The target was a predicted nucleotidyltransferase from Clostridium, or possibly one domain of it: MNHKLIYEKIKDLIPKDKIDALYLFGSYSNGTFTENSDVDFAIFSDNLSYIDLVDLEDKISERLSREIDLILPEKNDVLLLREILQGKSLIETSEAFDRWFEKFNEWLAAEWWFIEMCINERCGLNE

The starting design was an 85-residue helical minibinder: SGLTVKELLDRYKEDMNEAKNTIEAIAVLAKYNPFMYEAAKKNGGSEEQLRLLIKAPRRRYASPQQFIKTMIRVMVGVAKALLAQ

Predicted structure:
């Protein structure tokens, strides 16, 4: 089942005015899923509570007739964001990148700058 | 406490709606679970409901969000069942 078909089945359930992005990631995103695999979604929002998340997860699970895992990522979870960004964007506002993914990009830029500085200064960082 | 099931559920939802991360959400769960257990005992909760409130927080979960989502379903489900009888 491709991600466009998944989105078409659930799009009316998504509170688009309250979210910055919706991603499909994990085994369903990369084609390694089985018939018993959970479908992993990440919803990026500052306007949803965990109660809202449970309600939405239940509605999506009923619509798709299978277990799903809907997560609400935190802005500082760089490793989780790295995993999610390898998936498929189902909804993405123009603001989503600056609000949610900028920290990930800042972390990558700082790591690369640090490596370049060490090479240029021939530093061993206290060898 | 002297809270009705409805008052307890309303306060729980209000506090959970204000939780901004998993740490705060777990603190809300810890705050309210004992009160919901006592409310269930006082309001004719079934043995299954009482057992669930004890056992669900002690299960193993794959992530903090799975724990939070399960406990929300438990807390709200028990409260709704008590209010329906």
């Amino acid at each position: 089942m491709n991600h466009k078909l998944i989105y078409e089945k659930i799009k009316d359930l998504i509170p688009k005015d309250k979210i910055d992005a919706l991603y499909l990631f994990g085994s369903y995103s990369n084609g390694t899923f089985t018939e018993n695999s959970d479908v992993d979604f990440a919803i990026f929002s500052d306007n949803l509570s965990y109660i809202d998340l449970v309600d939405l997860e239940d509605k999506i699970s009923e619509r798709l007739s299978r277990e799903i895992d809907l997560i609400l990522p935190e802005k500082n979870d760089v490793l989780l964001l790295r995993e999610i960004l390898q998936g498929k964007s189902l909804i993405e506002t123009s603001e989503a990148f600056d609000r949610w993914f900028e920290k990930f990009n800042e972390w990558l830029a700082a790591e690369w700058w640090f490596i370049e500085m060490c090479i240029n200064e021939r530093c061993g960082l206290n060898e | 406490s002297g809270l009705t099931v409805k008052e307890l559920l309303d306060r729980y939802k209000e506090d959970m709606n204000e939780a901004k991360n998993t740490i705060e959400a777990i603190a809300v769960l810890a705050k309210y679970n004992p009160f919901m257990y006592e409310a269930a005992k006082k309001n004719g909760g079934s043995e299954e409901q009482l057992r669930l409130l004890i056992k669900a927080p002690r299960r193993r979960y794959a992530s903090p969000q799975q724990f939070i989502k399960t406990m929300i379903r438990v807390m709200v489900g028990v409260a709704k069942a008590l209010l329906a009888q």

The site on the target comprised a helix bearing hydrophobic Y50, I51, L53 and V54 and acidic E57 and D58, a strand running from D69 to I71, and loop residues S49, L72 and E74. The binder met it with helices 1, 2 and 4. All structures and binding effects described here were computed, not measured. Each variant was built on the current lead, initially the starting design, and compared with it.

The first variant was N21V/R73E. Binder N21, in a loop, only grazed target Y50 and E74, while R73 on helix 4 lay against target V54 and formed salt bridges with E57 and D58. Predicted binding fell sharply, and the variant could not be placed reliably on the target. A glutamate facing those carboxylates would probably be repelled, although the valine may have contributed too.

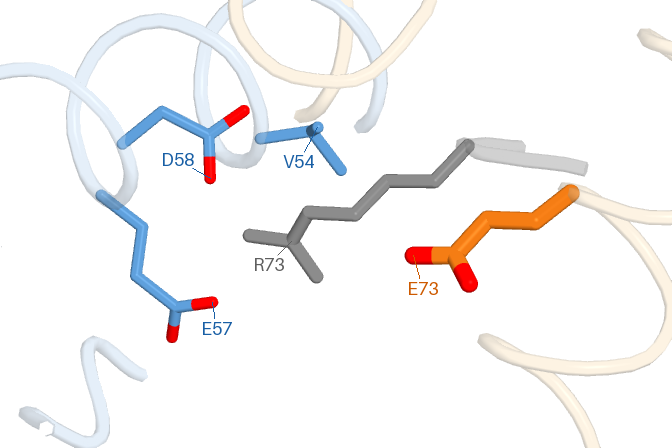
R73E overlaid on the lead's pose near target V54, E57 and D58, with the old side chain gray, the new one orange and target residues blue. These views use one predicted model apiece and draw its polar contacts as dashes; the text follows the consensus of the predictions, so the two can differ.

Q65L/I68F altered helix 4, where Q65 rested against target Y50, I71 and L72 and hydrogen-bonded to the L72 backbone, and binder I68 touched Y50. The computed verdict was severe impairment, with no dependable model of the complex. Leucine cannot make the amide's hydrogen bond, and phenylalanine might crowd Y50, so either could have been responsible.

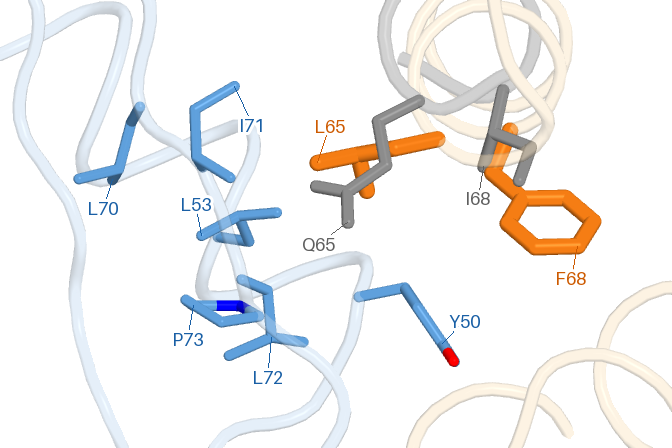
Q65L/I68F with target Y50, L53 and the stretch from L70 to P73.

I68V/K69T shortened the same isoleucine and its neighbor. Binder K69 ran along target L53, V54 and E57, paired its charge with E57 and D69, and hydrogen-bonded to the L70 backbone. This form was predicted to perform far worse than the current lead, and its position was uncertain. Threonine lacks lysine's reach and charge, a plausible cause, though valine may also have loosened the contact with target Y50.

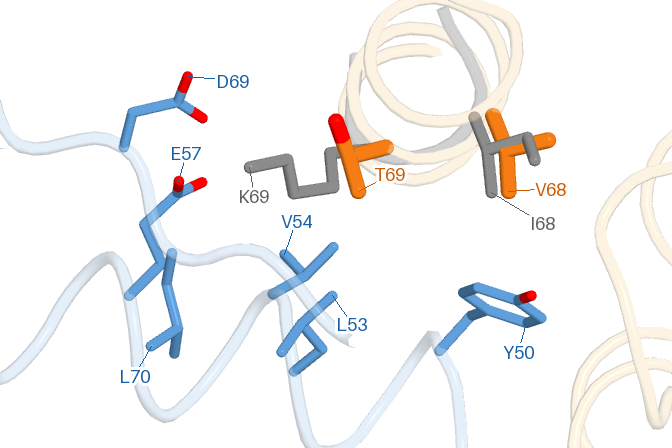
I68V/K69T with target Y50, L53, V54, E57, D69 and L70.

E18R reversed a charge on helix 1, at a position with no persistent target contact. Predicted binding was essentially unchanged, and the change was not kept. The arginine found no steady partner on the target either, which probably explains the indifference.

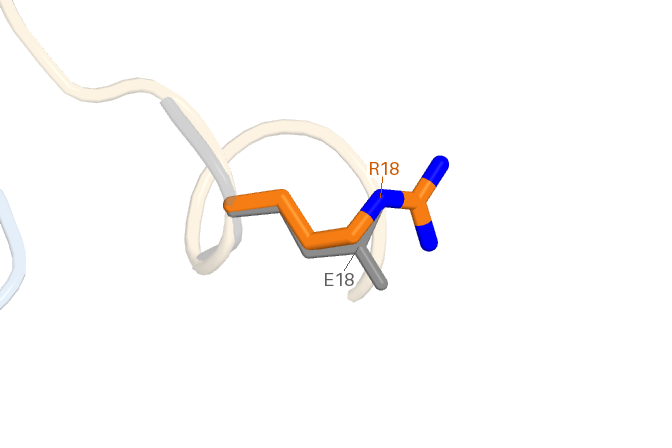
E18R, with no target residue near enough to draw.

I72A trimmed a helix 4 side chain that nestled among target Y50, I51 and V54. The calculation returned a large impairment and no trustworthy binding geometry. As a lone change, this implicated position 72 directly. Alanine presumably left a gap over the hydrophobic patch that the branched isoleucine had covered.

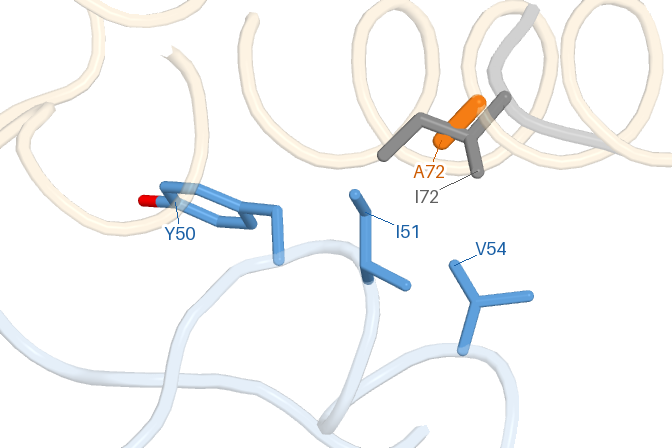
I72A with target Y50, I51 and V54.

Q65E/I72Y put an aromatic ring at that same position and an acid in place of the glutamine that bonded to the target's L72 backbone. The pair fared far worse than the current lead in the prediction, and no clear pose emerged. Glutamate cannot donate a hydrogen bond as glutamine does and is costly to bury, while tyrosine may have been too large for the patch.

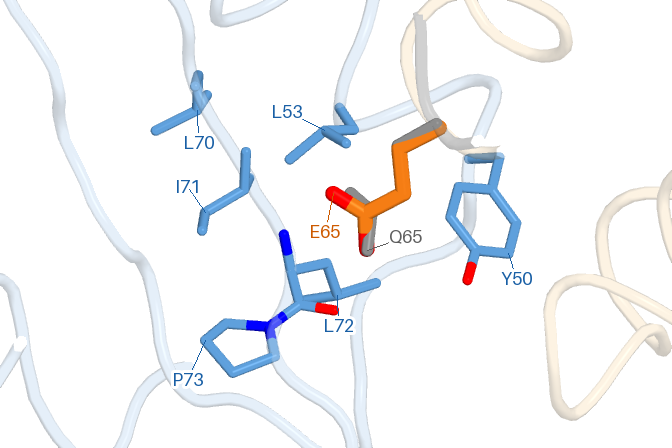
Q65E overlaid on the lead's pose, near target Y50, I71 and L72.

K69L exchanged only the lysine that reached across the target helix to E57, D69 and the L70 backbone. Modelled binding was greatly reduced, and the complex was no longer well defined. Leucine offers hydrocarbon for packing but neither a charge nor a side-chain hydrogen bond, suggesting that the lysine's ammonium group was central to its role.

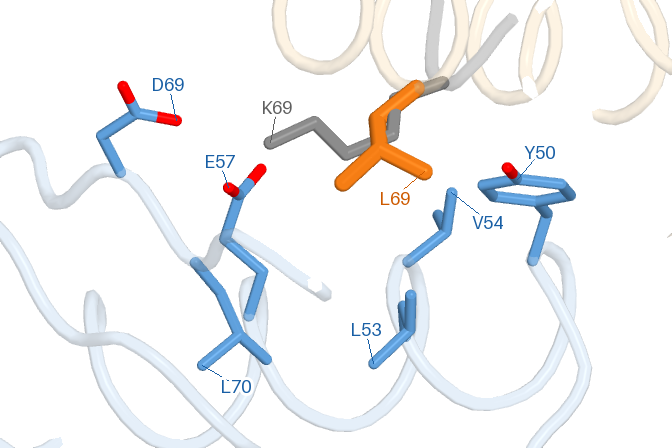
K69L with target L53, V54, E57, D69 and L70.

L29I/S46N changed a helix 2 residue and a loop residue, neither in steady contact with the target. The predicted verdict was improvement, and this variant became the current lead. The new residues also stayed off the target, so the contacts did not explain the gain. An effect on the binder's own fold was possible, but could not be assigned to either change.

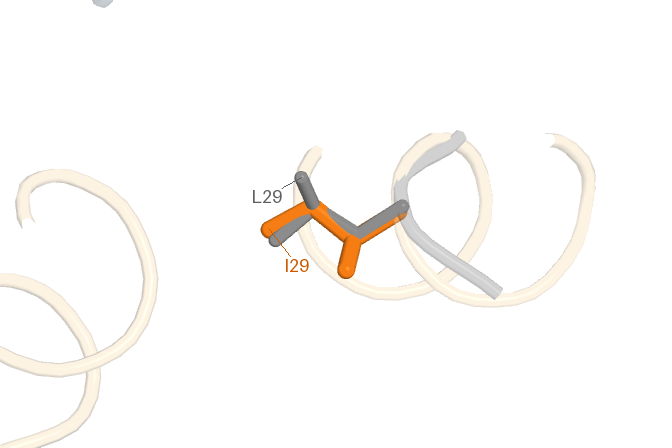
L29I, with no target residue within drawing range.

T22E changed a helix 2 residue that made a backbone hydrogen bond with target E74. This form was predicted to outperform the current lead and replaced it. Binder E22 kept that bond, packed against E74 and added a backbone hydrogen bond with target Y50. The added contacts apparently outweighed the cost of bringing like charges together.

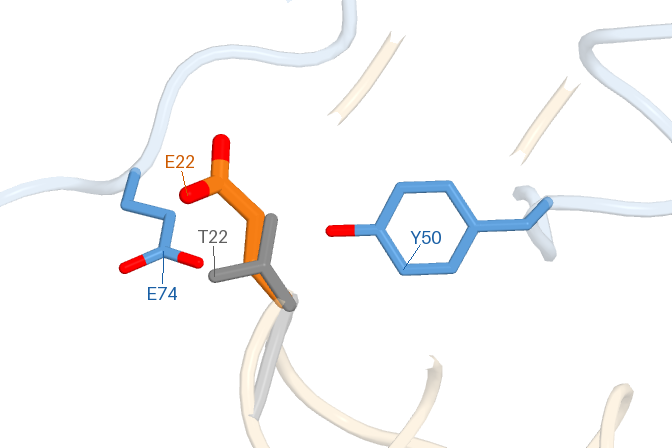
T22E with target Y50 and E74.

E22Y then put tyrosine in place of the glutamate lying against target E74 and bonded to Y50. Computed binding dropped steeply, leaving no reliable pose to inspect. The bulky ring may have disturbed the close approach that backbone hydrogen bonds require.

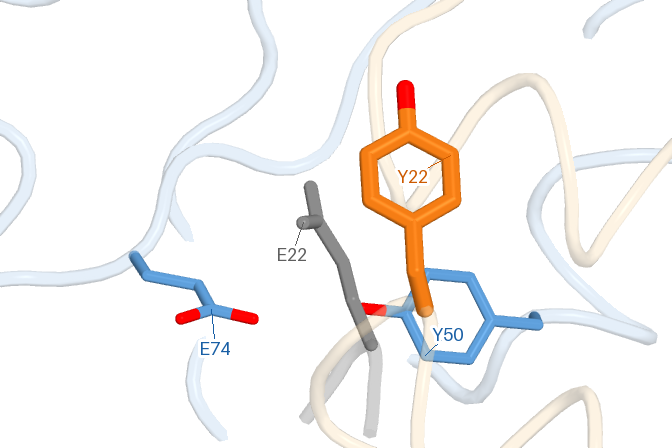
E22Y overlaid on the lead's pose beside target Y50 and E74.

E18R/R60P combined the earlier helix 1 charge reversal with a loop proline, at positions that had no lasting target contact. The prediction was an improvement, and both changes were carried forward. Neither new residue engaged the target. Proline may have stiffened its loop, a tempting reading because E18R alone had been neutral, but that was in an earlier lead and R60P was never tested alone.

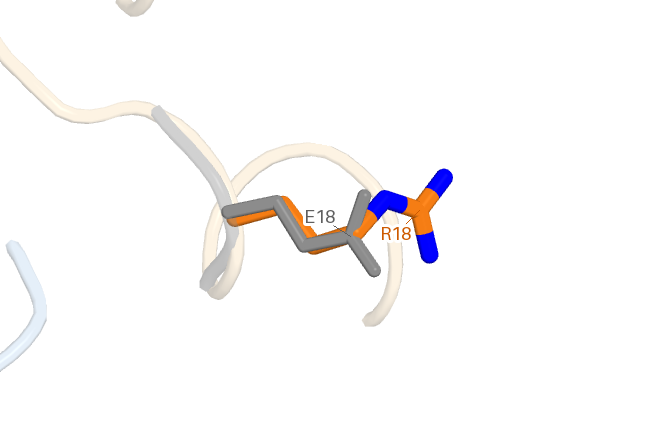
E18R, with no target residue close enough to show.

N17H replaced a helix 1 asparagine that touched and hydrogen-bonded to target S49. The histidine form was predicted to bind less well than the current lead. It preserved the S49 interactions and even reached target I51, so the contacts gave no obvious reason for the loss. The ring may simply have fitted less comfortably than the small amide.

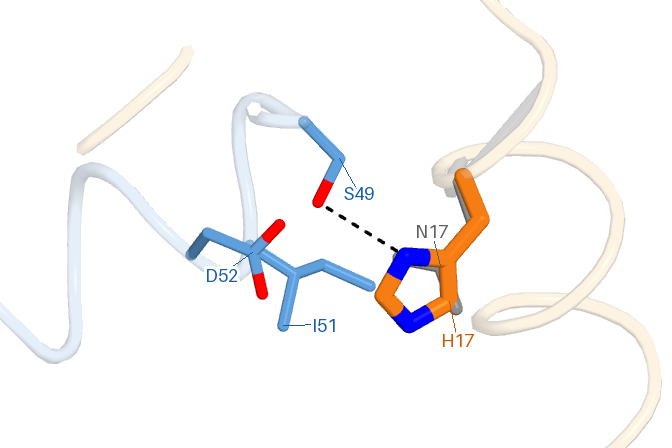
N17H with target S49, I51 and D52.

M16Y/Q65M changed binder M16 on helix 1, which by then lay against target Y50 as well as I51, and Q65, the partner of the target's L72 backbone. Expected binding was much weaker, with no convincing placement on the target. Methionine gives up glutamine's hydrogen-bond donor, and a rigid tyrosine may not settle where flexible M16 did, but their effects could not be separated.

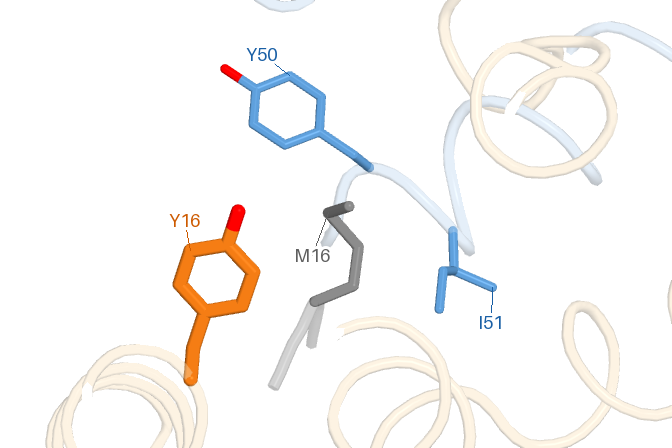
M16Y overlaid on the lead's pose near target Y50 and I51.

D10E lengthened an acidic side chain on helix 1 that made no regular contact with the target. The computed verdict was no appreciable change, so the current lead stood. Glutamate likewise stayed clear of the interface and kept the same charge, presumably leaving little to affect binding.

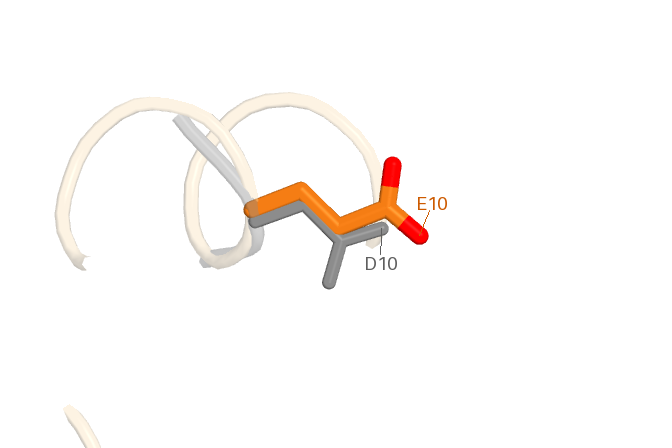
D10E, with no target residue nearby to draw.

K13M/N21W altered binder K13, which leaned on target I51 from helix 1, and N21, which brushed target Y50 and E74. This form did worse than the current lead in the prediction. M13 still touched I51 and W21 packed against E74, but binder M16 lost its contact with target Y50, and binder Q65 its packing against target L72. The pair may have shifted the binder, gaining a peripheral contact at the expense of central ones.

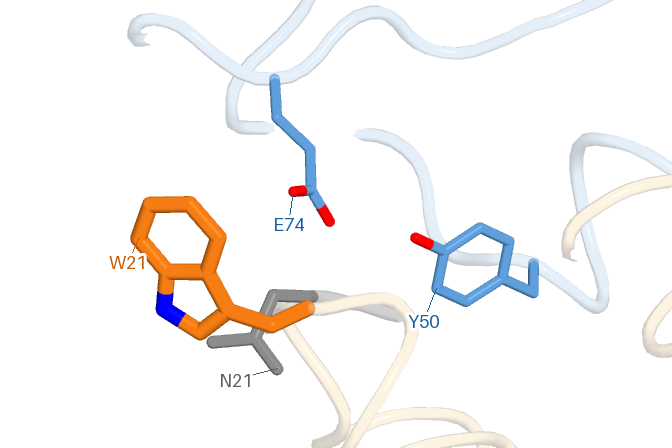
N21W with target Y50 and E74.

E22Y was tried again, now in the lead carrying E18R/R60P, where E22 still made backbone hydrogen bonds with target Y50 and E74. Predicted binding was reduced, though less drastically than before. This time the model was interpretable: Y22 kept the packing and backbone bond with E74 but lost the bond with Y50, which may account for part of the decline.

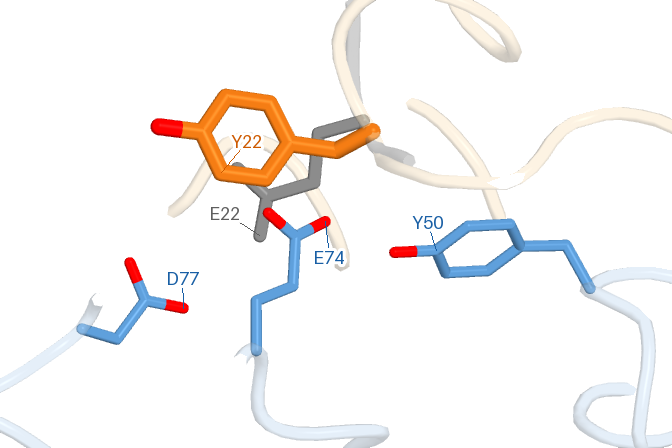
E22Y with target Y50, E74 and D77.

M16I/R73I replaced the methionine lying on target Y50 and I51 and the arginine that crossed target V54 to E57 and D58. The calculated outcome was a large impairment. Binder I16 retained only I51, and I73 only V54. Losing the salt bridges and the Y50 contact probably mattered, in proportions this variant could not reveal.

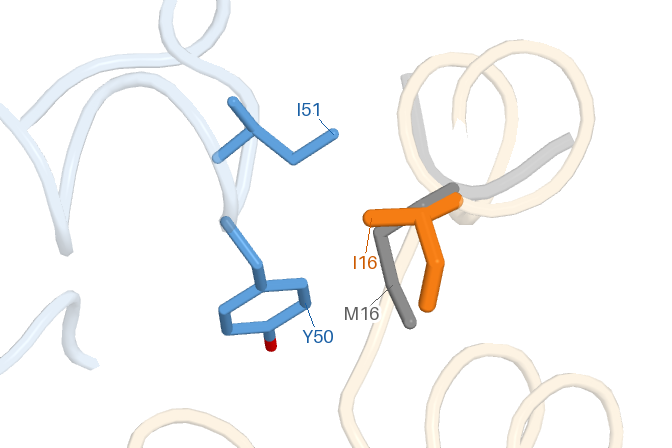
M16I with target Y50 and I51.

N17L/E22L substituted leucines for the asparagine bonded to target S49 and the glutamate engaging target Y50 and E74. This form was predicted to perform far worse than the current lead. L17 lost the hydrogen bond and merely skimmed S49 and I51, while L22 kept the backbone bond with Y50 and packed against it, but let go of E74. Added hydrophobicity apparently could not make up for the lost polar contacts.

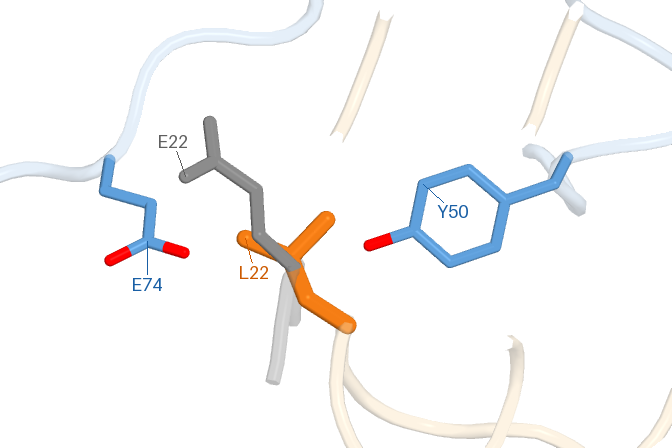
E22L with target Y50 and E74.

The best design overall carried E18R/T22E/L29I/S46N/R60P and was predicted to bind far better than the start, with a confidently modelled interface. Its sequence was: SGLTVKELLDRYKEDMNRAKNEIEAIAVIAKYNPFMYEAAKKNGGNEEQLRLLIKAPRRPYASPQQFIKTMIRVMVGVAKALLAQ

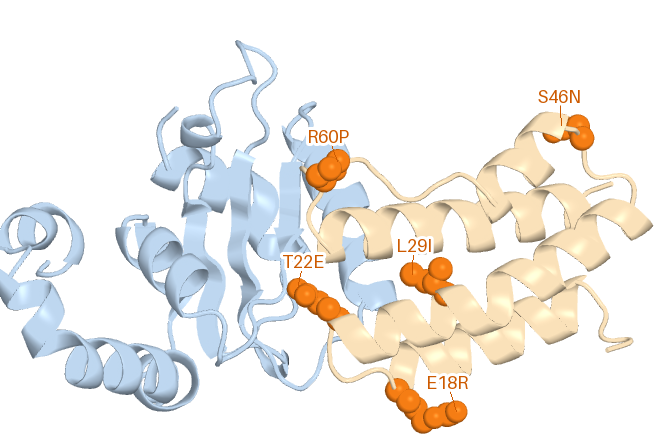
The whole final complex, with the target pale blue, the binder pale orange and side chains that differ from the start as orange spheres.

Taken together, the predictions favored a binder that covered the target's Y50, I51 and V54 with well-fitted aliphatic side chains and met the adjacent acids with long, positive ones. On helix 4, the clearest evidence was for isoleucine at 72 and for lysine at 69, reaching target E57, D69 and the L70 backbone. Binder R73, Q65, I68 and M16 also appeared worth keeping, for salt bridges, an amide hydrogen bond and hydrophobic packing, although they were changed only in pairs. Toward the edge, the models preferred a small amide at binder position 17 for target S49, and glutamate at 22, with backbone bonds to target Y50 and E74.

The predictions disfavored shrinking I72, removing the positive charges at 69 and 73, and trading hydrogen-bonding side chains for hydrophobic ones. Every variant that brought a new aromatic ring to the interface also lost ground. Some predicted gains came from positions that never steadily touched the target, so the rest of the binder was worth varying while the central contacts were left intact.